Side-chain swaps in a nanobody against an ACT domain-containing protein

The target was an ACT domain-containing protein from Anaerococcus murdochii.

Target sequence: MDKNPIVGMSDVGEFTSFKITEYLMNRKVGYIKNVLDIFQYMHIPVEHIPTSIDSISILVRSEYLEDSSKKSSIVNAINNSFDLDELVVRDFLKSIAIVGEGLKDQMTTALYIISDVLNQNQIKIEYIIQGASNNSLFILINKKDEKLCLKSLYKAIYEDKVLDK

Starting nanobody, numbered sequentially along the chain: QVQLQESGGGLVQPGGSLRLSCAASGSNFRLVISGWYRQVPGKERELVATIFEDDSTEFADSARGRFTISRGNAKNTVYLQMNNLKPEDTAVYYCWSFIPSGEYRITWGQGTQVTVSS

Co-folded model of the target and the binder:
């Protein structure tokens, strides 16, 4: 209860996101499978798949897209396979992993502190993903903010000990 | 910030030809991958032709053999040459492209009407 629930924080990679928006997507059986078929065909591992009612983002490690023709082929395949309203591709996303077994019971408090720190430093959260095991949190930010993000979180959590009682 | 403008549509008889143009406007803009789709009101769109950054091309079955797609020398213009036109080619034709690197969106224009009737 009075211990810091966070064991570690680190940069865990650079990502590219493909955000697909299509009206009434949530009513179309197999939509997500059909999107993932494209990435499977291209032999690209998918790491995160945040969804909304009409939108899905496919997050892949940028290292798998170093051949620029792969990004173009994925874009063409998506555009050809769906009657989409919008496709947005974003590079330069950094994932910050925040891990600890204590997060299973204290995620709300950790999120409050993390959000406050990032807000004070004017760091935009691009994606936030609670890991399926409930002991991790992934925060995706623009690469330009990575150093400030890690420094500010480290100061708050390990130097100022704001998560200790 | 990037705008695409289509031109070259119109009324043509069956068996006729039209050449559609798509010009990108904006400072230092260059088309990387571009294409054309068409849509009849009330129906889903059909991608008819794509040109990739290496100038390789893909076509829908309905267009293969009758349509060709090419770039202008400055690579900020894309052309769709449509030959042996049929009444079922009647649609609004839209060009699309995407901008390289960073954050980008697929961009498309406002469309140009192609009508094929006797």
């Amino acid at each position: 209860m009075d211990k810091n629930p966070i064991v570690g924080m680190s940069d865990v990679g650079e990502f590219t996101s493909f955000k697909i928006t299509e009206y009434l997507m949530n009513r179309k059986v197999g939509y997500i499978k059909n999107v993932l078929d494209i990435f499977q065909y291209m032999h690209i591992p998918v790491e995160h798949i945040p969804t909304s009612i009409d939108s899905i983002s496919i997050l892949v490690r940028s290292e798998y897209l170093e051949d620029s023709s792969k990004k173009s082929s994925i874009v063409n395949a998506i555009n050809n396979s769906f009657d989409l309203d919008e496709l947005v591709v974003r590079d330069f996303l950094k994932s910050i992993a925040i891990v600890g077994e204590g997060l299973k019971d204290q995620m709300t408090t950790a999120l409050y502190i993390i959000s406050d720190v990032l807000n004070q430093n004017q760091i935009k959260i691009e994606y936030i993903i609670q890991g399926a095991s409930n002991n991790s949190l992934f925060i995706l930010i623009n690469k330009k903010d990575e150093k400030l993000c890690l420094k500010s979180l480290y100061k708050a959590i390990y130097e100022d000990k704001v998560l200790d009682k | 910030q990037v705008q695409l403008q289509e031109s070259g549509g119109g009324l043509v008889q069956p068996g006729g030809s039209l050449r559609l143009s798509c010009a990108a406007s904006g400072s230092n803009f260059r088309l990387v991958i571009s294409g054309w789709y068409r849509q009849v009101p009330g129906k889903e769109r059909e991608l008819v032709a794509t040109i990739f950054e290496d100038d390789s091309t893909e076509f829908a079955d309905s267009a293969r053999g009758r349509f060709t797609i090419s770039r202008g020398n400055a690579k900020n213009t894309v052309y769709l040459q449509m030959n042996n036109l049929k009444p079922e080619d009647t649609a609004v034709y839209y060009c699309w492209s995407f901008i390289p690197s960073g954050e980008y969106r697929i961009t498309w224009g406002q469309g140009t009407q192609v009508t094929v009737s006797s």

All structures and binding effects here were computed rather than measured, and may be mistaken.

The first step combined E53L in the nanobody's CDR2 with F98H and G102R in CDR3, for a large predicted loss. E53 had hydrogen-bonded to target S72, F98 had rested against target V75, and G102 had made a backbone hydrogen bond with target D91. Leucine cannot replace that side-chain bond, and histidine is more polar than phenylalanine, but the variant could not be placed reliably and no single swap could be blamed.

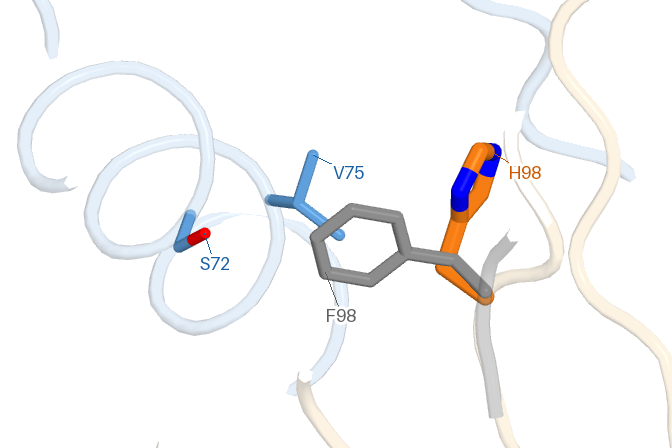
F98H near target S72 and V75, with the old side chain gray, the new one orange and target residues blue. Here and below, any dashes link polar atoms that lie close in one sampled model; some don't hold up in repeat predictions, and the text doesn't count them.

Next, I106F in CDR3 ranked far worse than the starting design, which remained the parent. I106 had touched target V75, N79 and L87, and paired its backbone with L87 in a target strand. No dependable pose emerged, and the ring was perhaps too bulky for this spot between helix and strand.

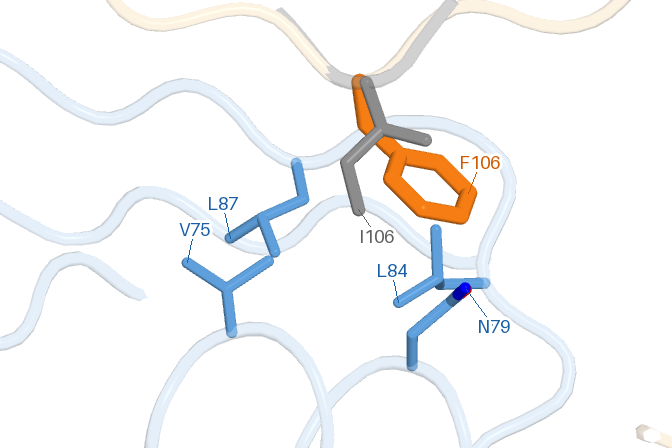
I106F beside target V75, N79, L84 and L87.

E53S with I106V was also expected to be a much weaker binder. Both swaps shortened side chains, so serine might have fallen short of target S72 and valine might have underfilled the space beside V75 and L87. The binding position was too uncertain to check either idea.

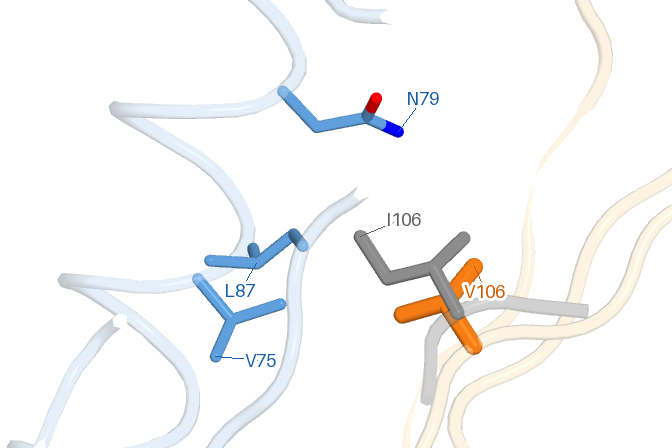
I106V beside target V75, N79 and L87.

T50A in CDR2, with G102A and R105M in CDR3, was predicted to destabilize the complex greatly. The swaps removed the hydroxyl that bonded to target N76 and the charge that paired with target E86, and stiffened the backbone facing D91. Any of these could have mattered, and the new contacts were unresolved.

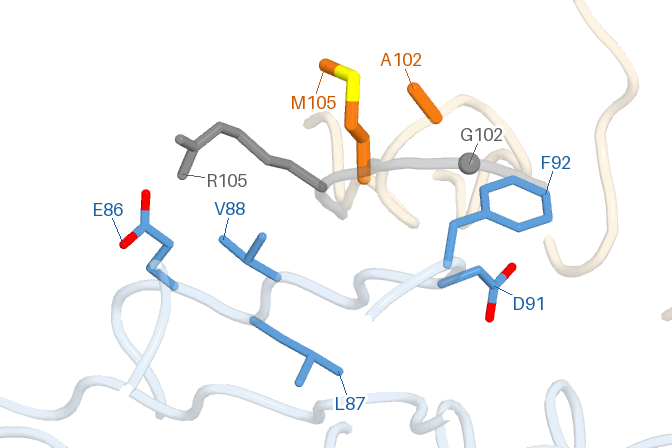
R105M and G102A with target E86, L87, V88, D91 and F92.

I33L in CDR1 ranked better and became the parent. Isoleucine had lain against S72 and N76 on the target helix, whereas leucine met S72 and V75. Moving the branch one carbon outward apparently brought it to a hydrophobic partner. Nanobody E53 also gained a hydrogen bond to target S68.

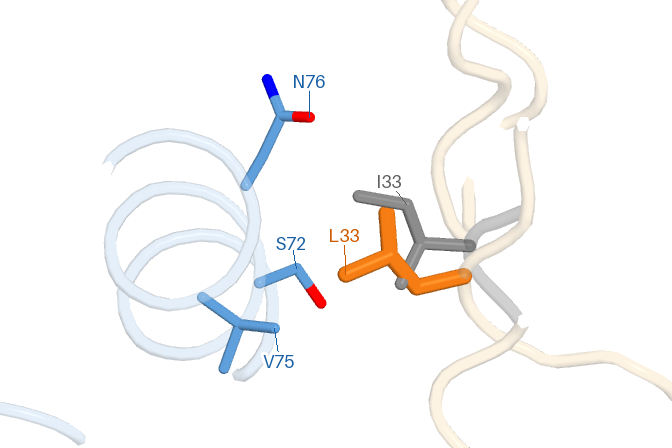
I33L against target S72, V75 and N76.

Pairing L33D with R105I brought a large predicted loss, with no trustworthy pose. Aspartate put a charge where leucine had covered target V75, a potentially costly place to shed water. Isoleucine, meanwhile, could not keep the salt bridge to target E86.

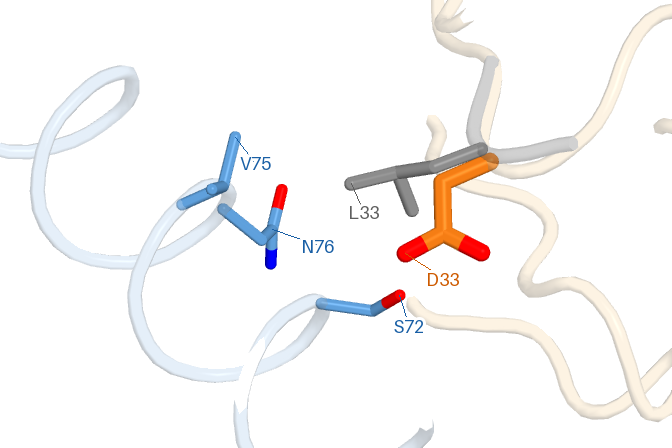
L33D near target S72, V75 and N76.

Y104L with R105K, both in CDR3, was far inferior by the score. Y104 had lain against target V89 and hydrogen-bonded to it backbone to backbone, while R105 had engaged E86 and V88. Lysine kept the charge but not arginine's reach or flat tip, and leucine lacked the ring. The variant's placement was unclear, as was each swap's share of the loss.

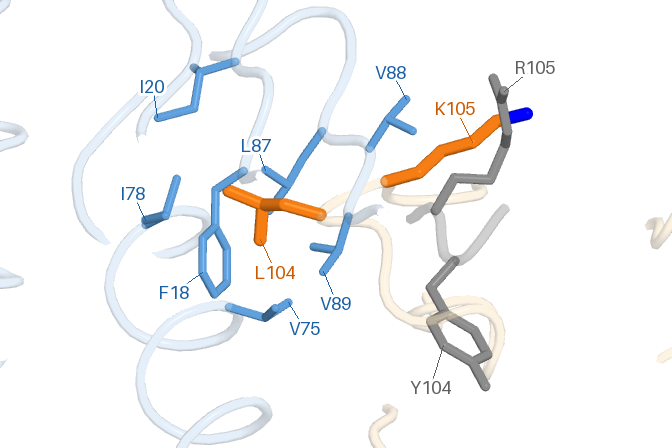
Y104L and R105K with target F18, I20, V75, I78, L87, V88 and V89.

F98D with Y104R likewise ranked far below the parent. There, F98 had covered target V75 and V89, and Y104 had shared V89. Two charges probably suited this hydrophobic patch poorly, although no reliable structure showed where they went.

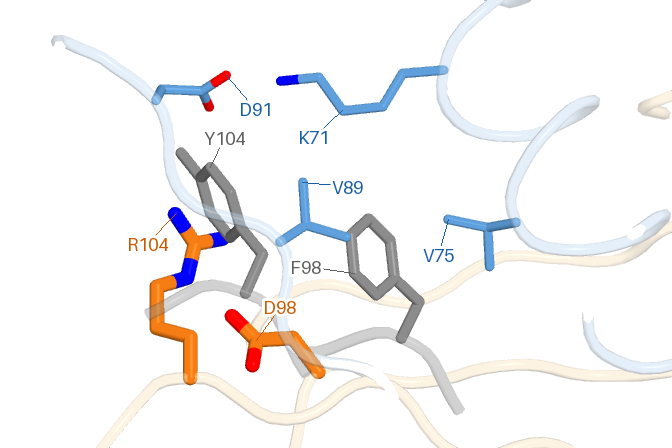
Y104R and F98D with target K71, V75, V89 and D91.

S56R in CDR2 with I106L was predicted to stabilize the complex, and both swaps were carried forward. S56 had made no lasting contact, and arginine only grazed target S73. L106 kept N79, L87 and the backbone bond but gave up target V75, while nanobody E53 lost its bond to S68. These contacts did not explain the gain or show which swap supplied it.

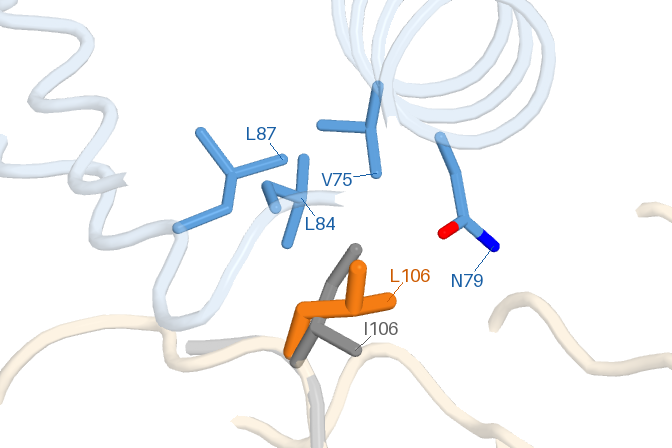
I106L beside target V75, N79, L84 and L87.

L33K with the reversal L106I was expected to bind much more weakly, and its pose was unsettled. Lysine brought a charge to the position facing target S72 and V75, as aspartate had earlier. Isoleucine had been tolerated beside target L87 in earlier parents, but could still have contributed to the loss.

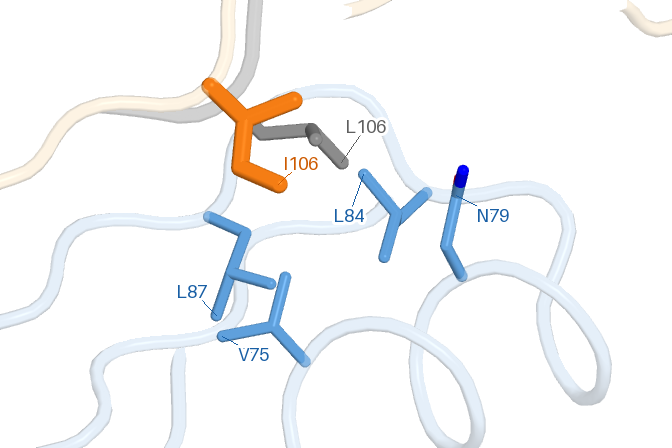
L106I beside target V75, N79, L84 and L87.

A large predicted loss also followed L33V with R105F. Valine may have been too short to reach target V75 as leucine had, and phenylalanine offered no charge to target E86. Neither side chain's contacts could be established.

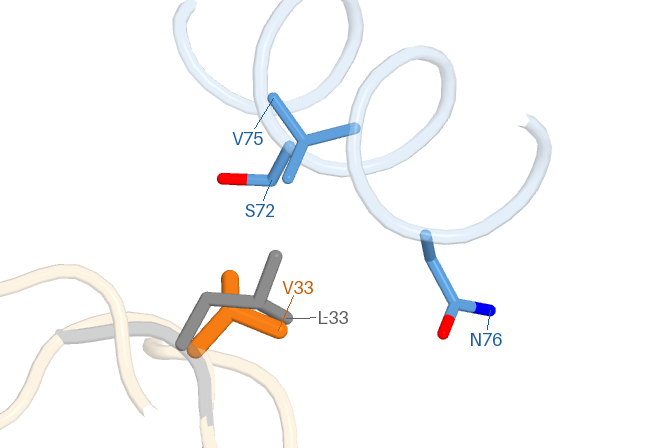
L33V near target S72, V75 and N76.

R105L alone ranked far worse than the parent. Arginine had done two jobs, lying along target V88 and forming a salt bridge with E86. Leucine could at best do the first, and the variant had no convincing pose. This isolated swap suggested that hydrophobic contact was not enough here.

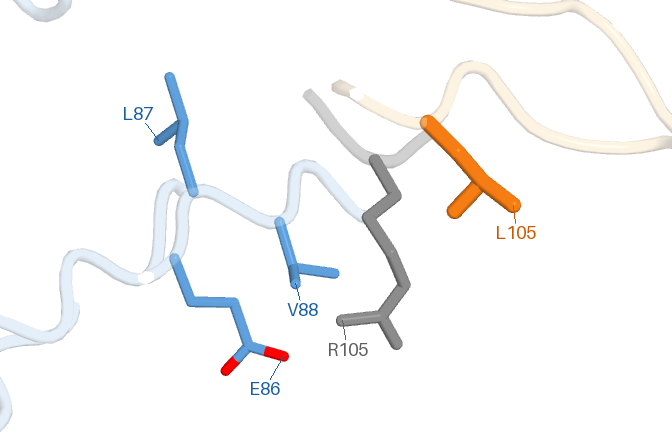
R105L with target E86, L87 and V88.

Three CDR3 swaps, F98L, P100Y and S101Q, were together superior by the score and made the new parent. L98 kept target V75 but no longer reached V89, and nanobody Y104 picked up target K71. In CDR2, F52 lost touch with target N76, and E53 lost its bond to S72. Positions 100 and 101 had no persistent target contact before or after. The loop may have settled differently, but no one swap could be credited.

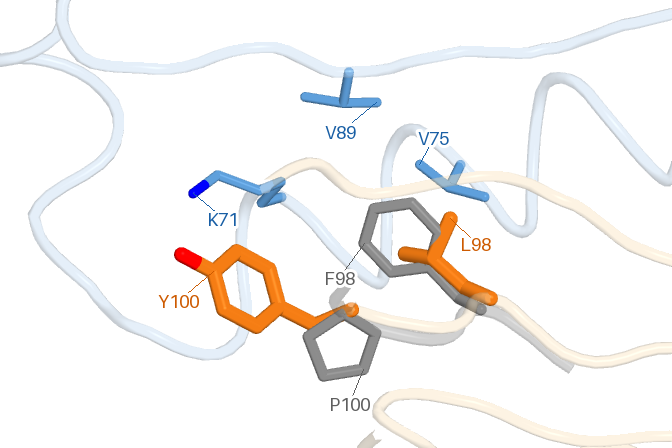
F98L and P100Y with target K71, V75 and V89.

Reverting three positions with L33I, R56S and L98F gave a predicted loss, and the parent was kept. In that parent, L33 had touched target S72, V75 and N76, while I33 met only the first two. Nanobody T50 also lost its contact and hydrogen bond with N76. F98 regained target V89, and S56 gave up arginine's faint contact with S69. The thinner coverage of N76 was a plausible cause.

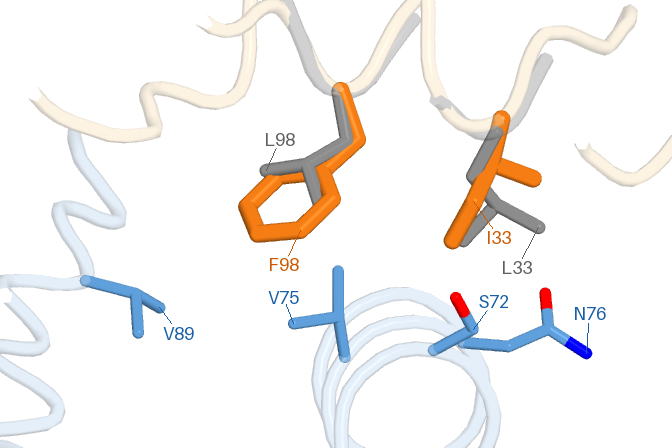
L33I and L98F with target S72, V75, N76 and V89.

L33I with L106I was far inferior by the score, although the variant still had a defined pose. I33 again missed target N76, and I106 added V75 while keeping N79, L87 and the backbone bond. Nanobody F52 gained contact with N76 as T50 stopped resting against it. Such modest changes did not explain so large a drop, but the comparison favored the pair of leucines over their isomers.

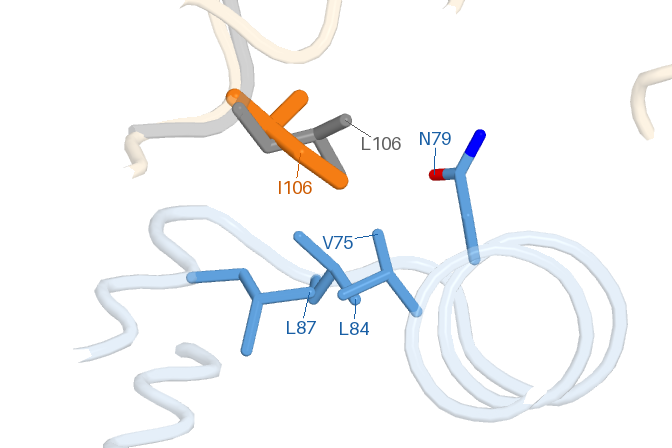
L106I beside target V75, N79, L84 and L87.

L33Y, with W96L and E103Q in CDR3, was predicted to destabilize the complex severely and left no credible pose. Tyrosine may have crowded the target helix at S72, V75 and N76. W96 had only brushed target N76 and N79, though it might have supported its own loop. E103 had touched target V88 and formed a salt bridge with R90, which neutral glutamine could not preserve.

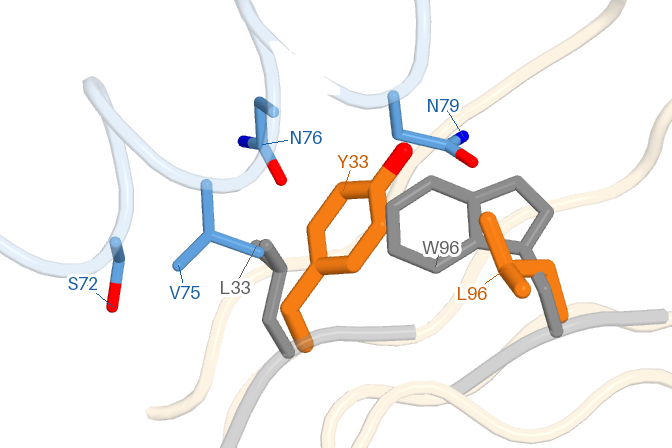
L33Y and W96L with target S72, V75, N76 and N79.

R105M alone ranked worse, and the parent stood. Methionine lost the salt bridge to target E86 and only skimmed L87 and V88, where arginine had lain against V88. As with leucine, an uncharged side chain seemed a poor substitute beside this acidic residue.

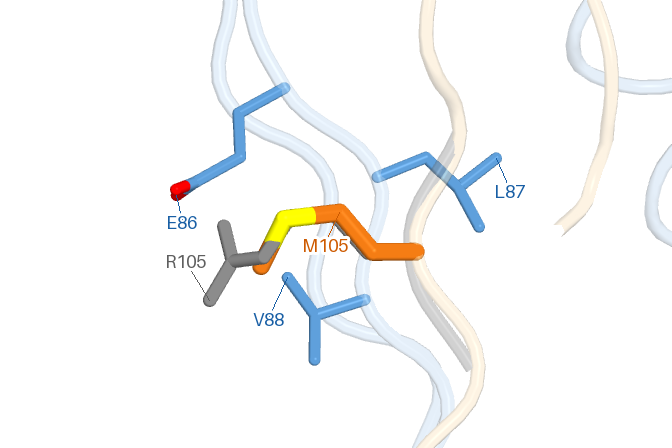
R105M with target E86, L87 and V88.

The best design overall carried I33L, S56R, F98L, P100Y, S101Q and I106L. It ranked far better than the start, and its predicted interface was moderately confident.

Final sequence: QVQLQESGGGLVQPGGSLRLSCAASGSNFRLVLSGWYRQVPGKERELVATIFEDDRTEFADSARGRFTISRGNAKNTVYLQMNNLKPEDTAVYYCWSLIYQGEYRLTWGQGTQVTVSS

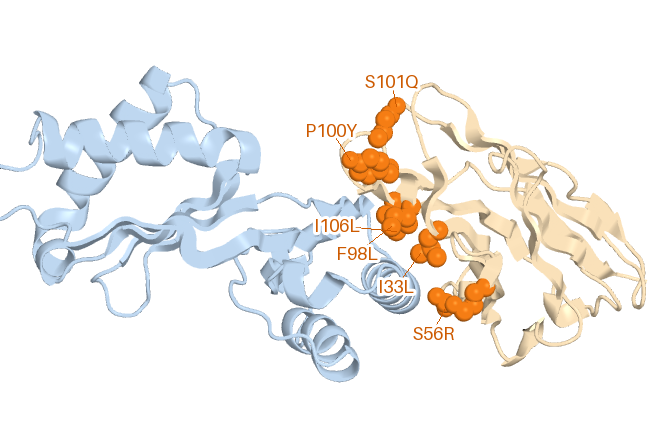
The final complex, with the target pale blue, the nanobody pale orange and side chains that differ from the start as orange spheres.

Against this target, the predictions favored a binder that engaged both a helix and the neighboring strand. Along the strand, nanobody Y104 and L106 made backbone bonds to target V89 and L87, while E103 and R105 supplied opposite charges to target R90 and E86. Arginine at 105 was supported by two isolated swaps, whereas E103 and Y104 were changed only alongside other residues.

On the helix, the predictions favored medium-sized hydrophobic side chains, with nanobody L33 and L98 against target V75 and L106 against N79. The advantage of leucine was isolated only at 33. Nanobody T50 and E58 offered hydrogen bonds to target N76. The untested framework residues completed the interface, with R45 bonding to target N79 and F82, L47 meeting N79 and N80, and W108 covering L84 and D85.

The clearest things to avoid were an aromatic ring at 106 and an uncharged side chain at 105. Charges at 33, 98 or 104, and a smaller or much larger residue at 33, also accompanied large predicted losses, though only in combination with other swaps.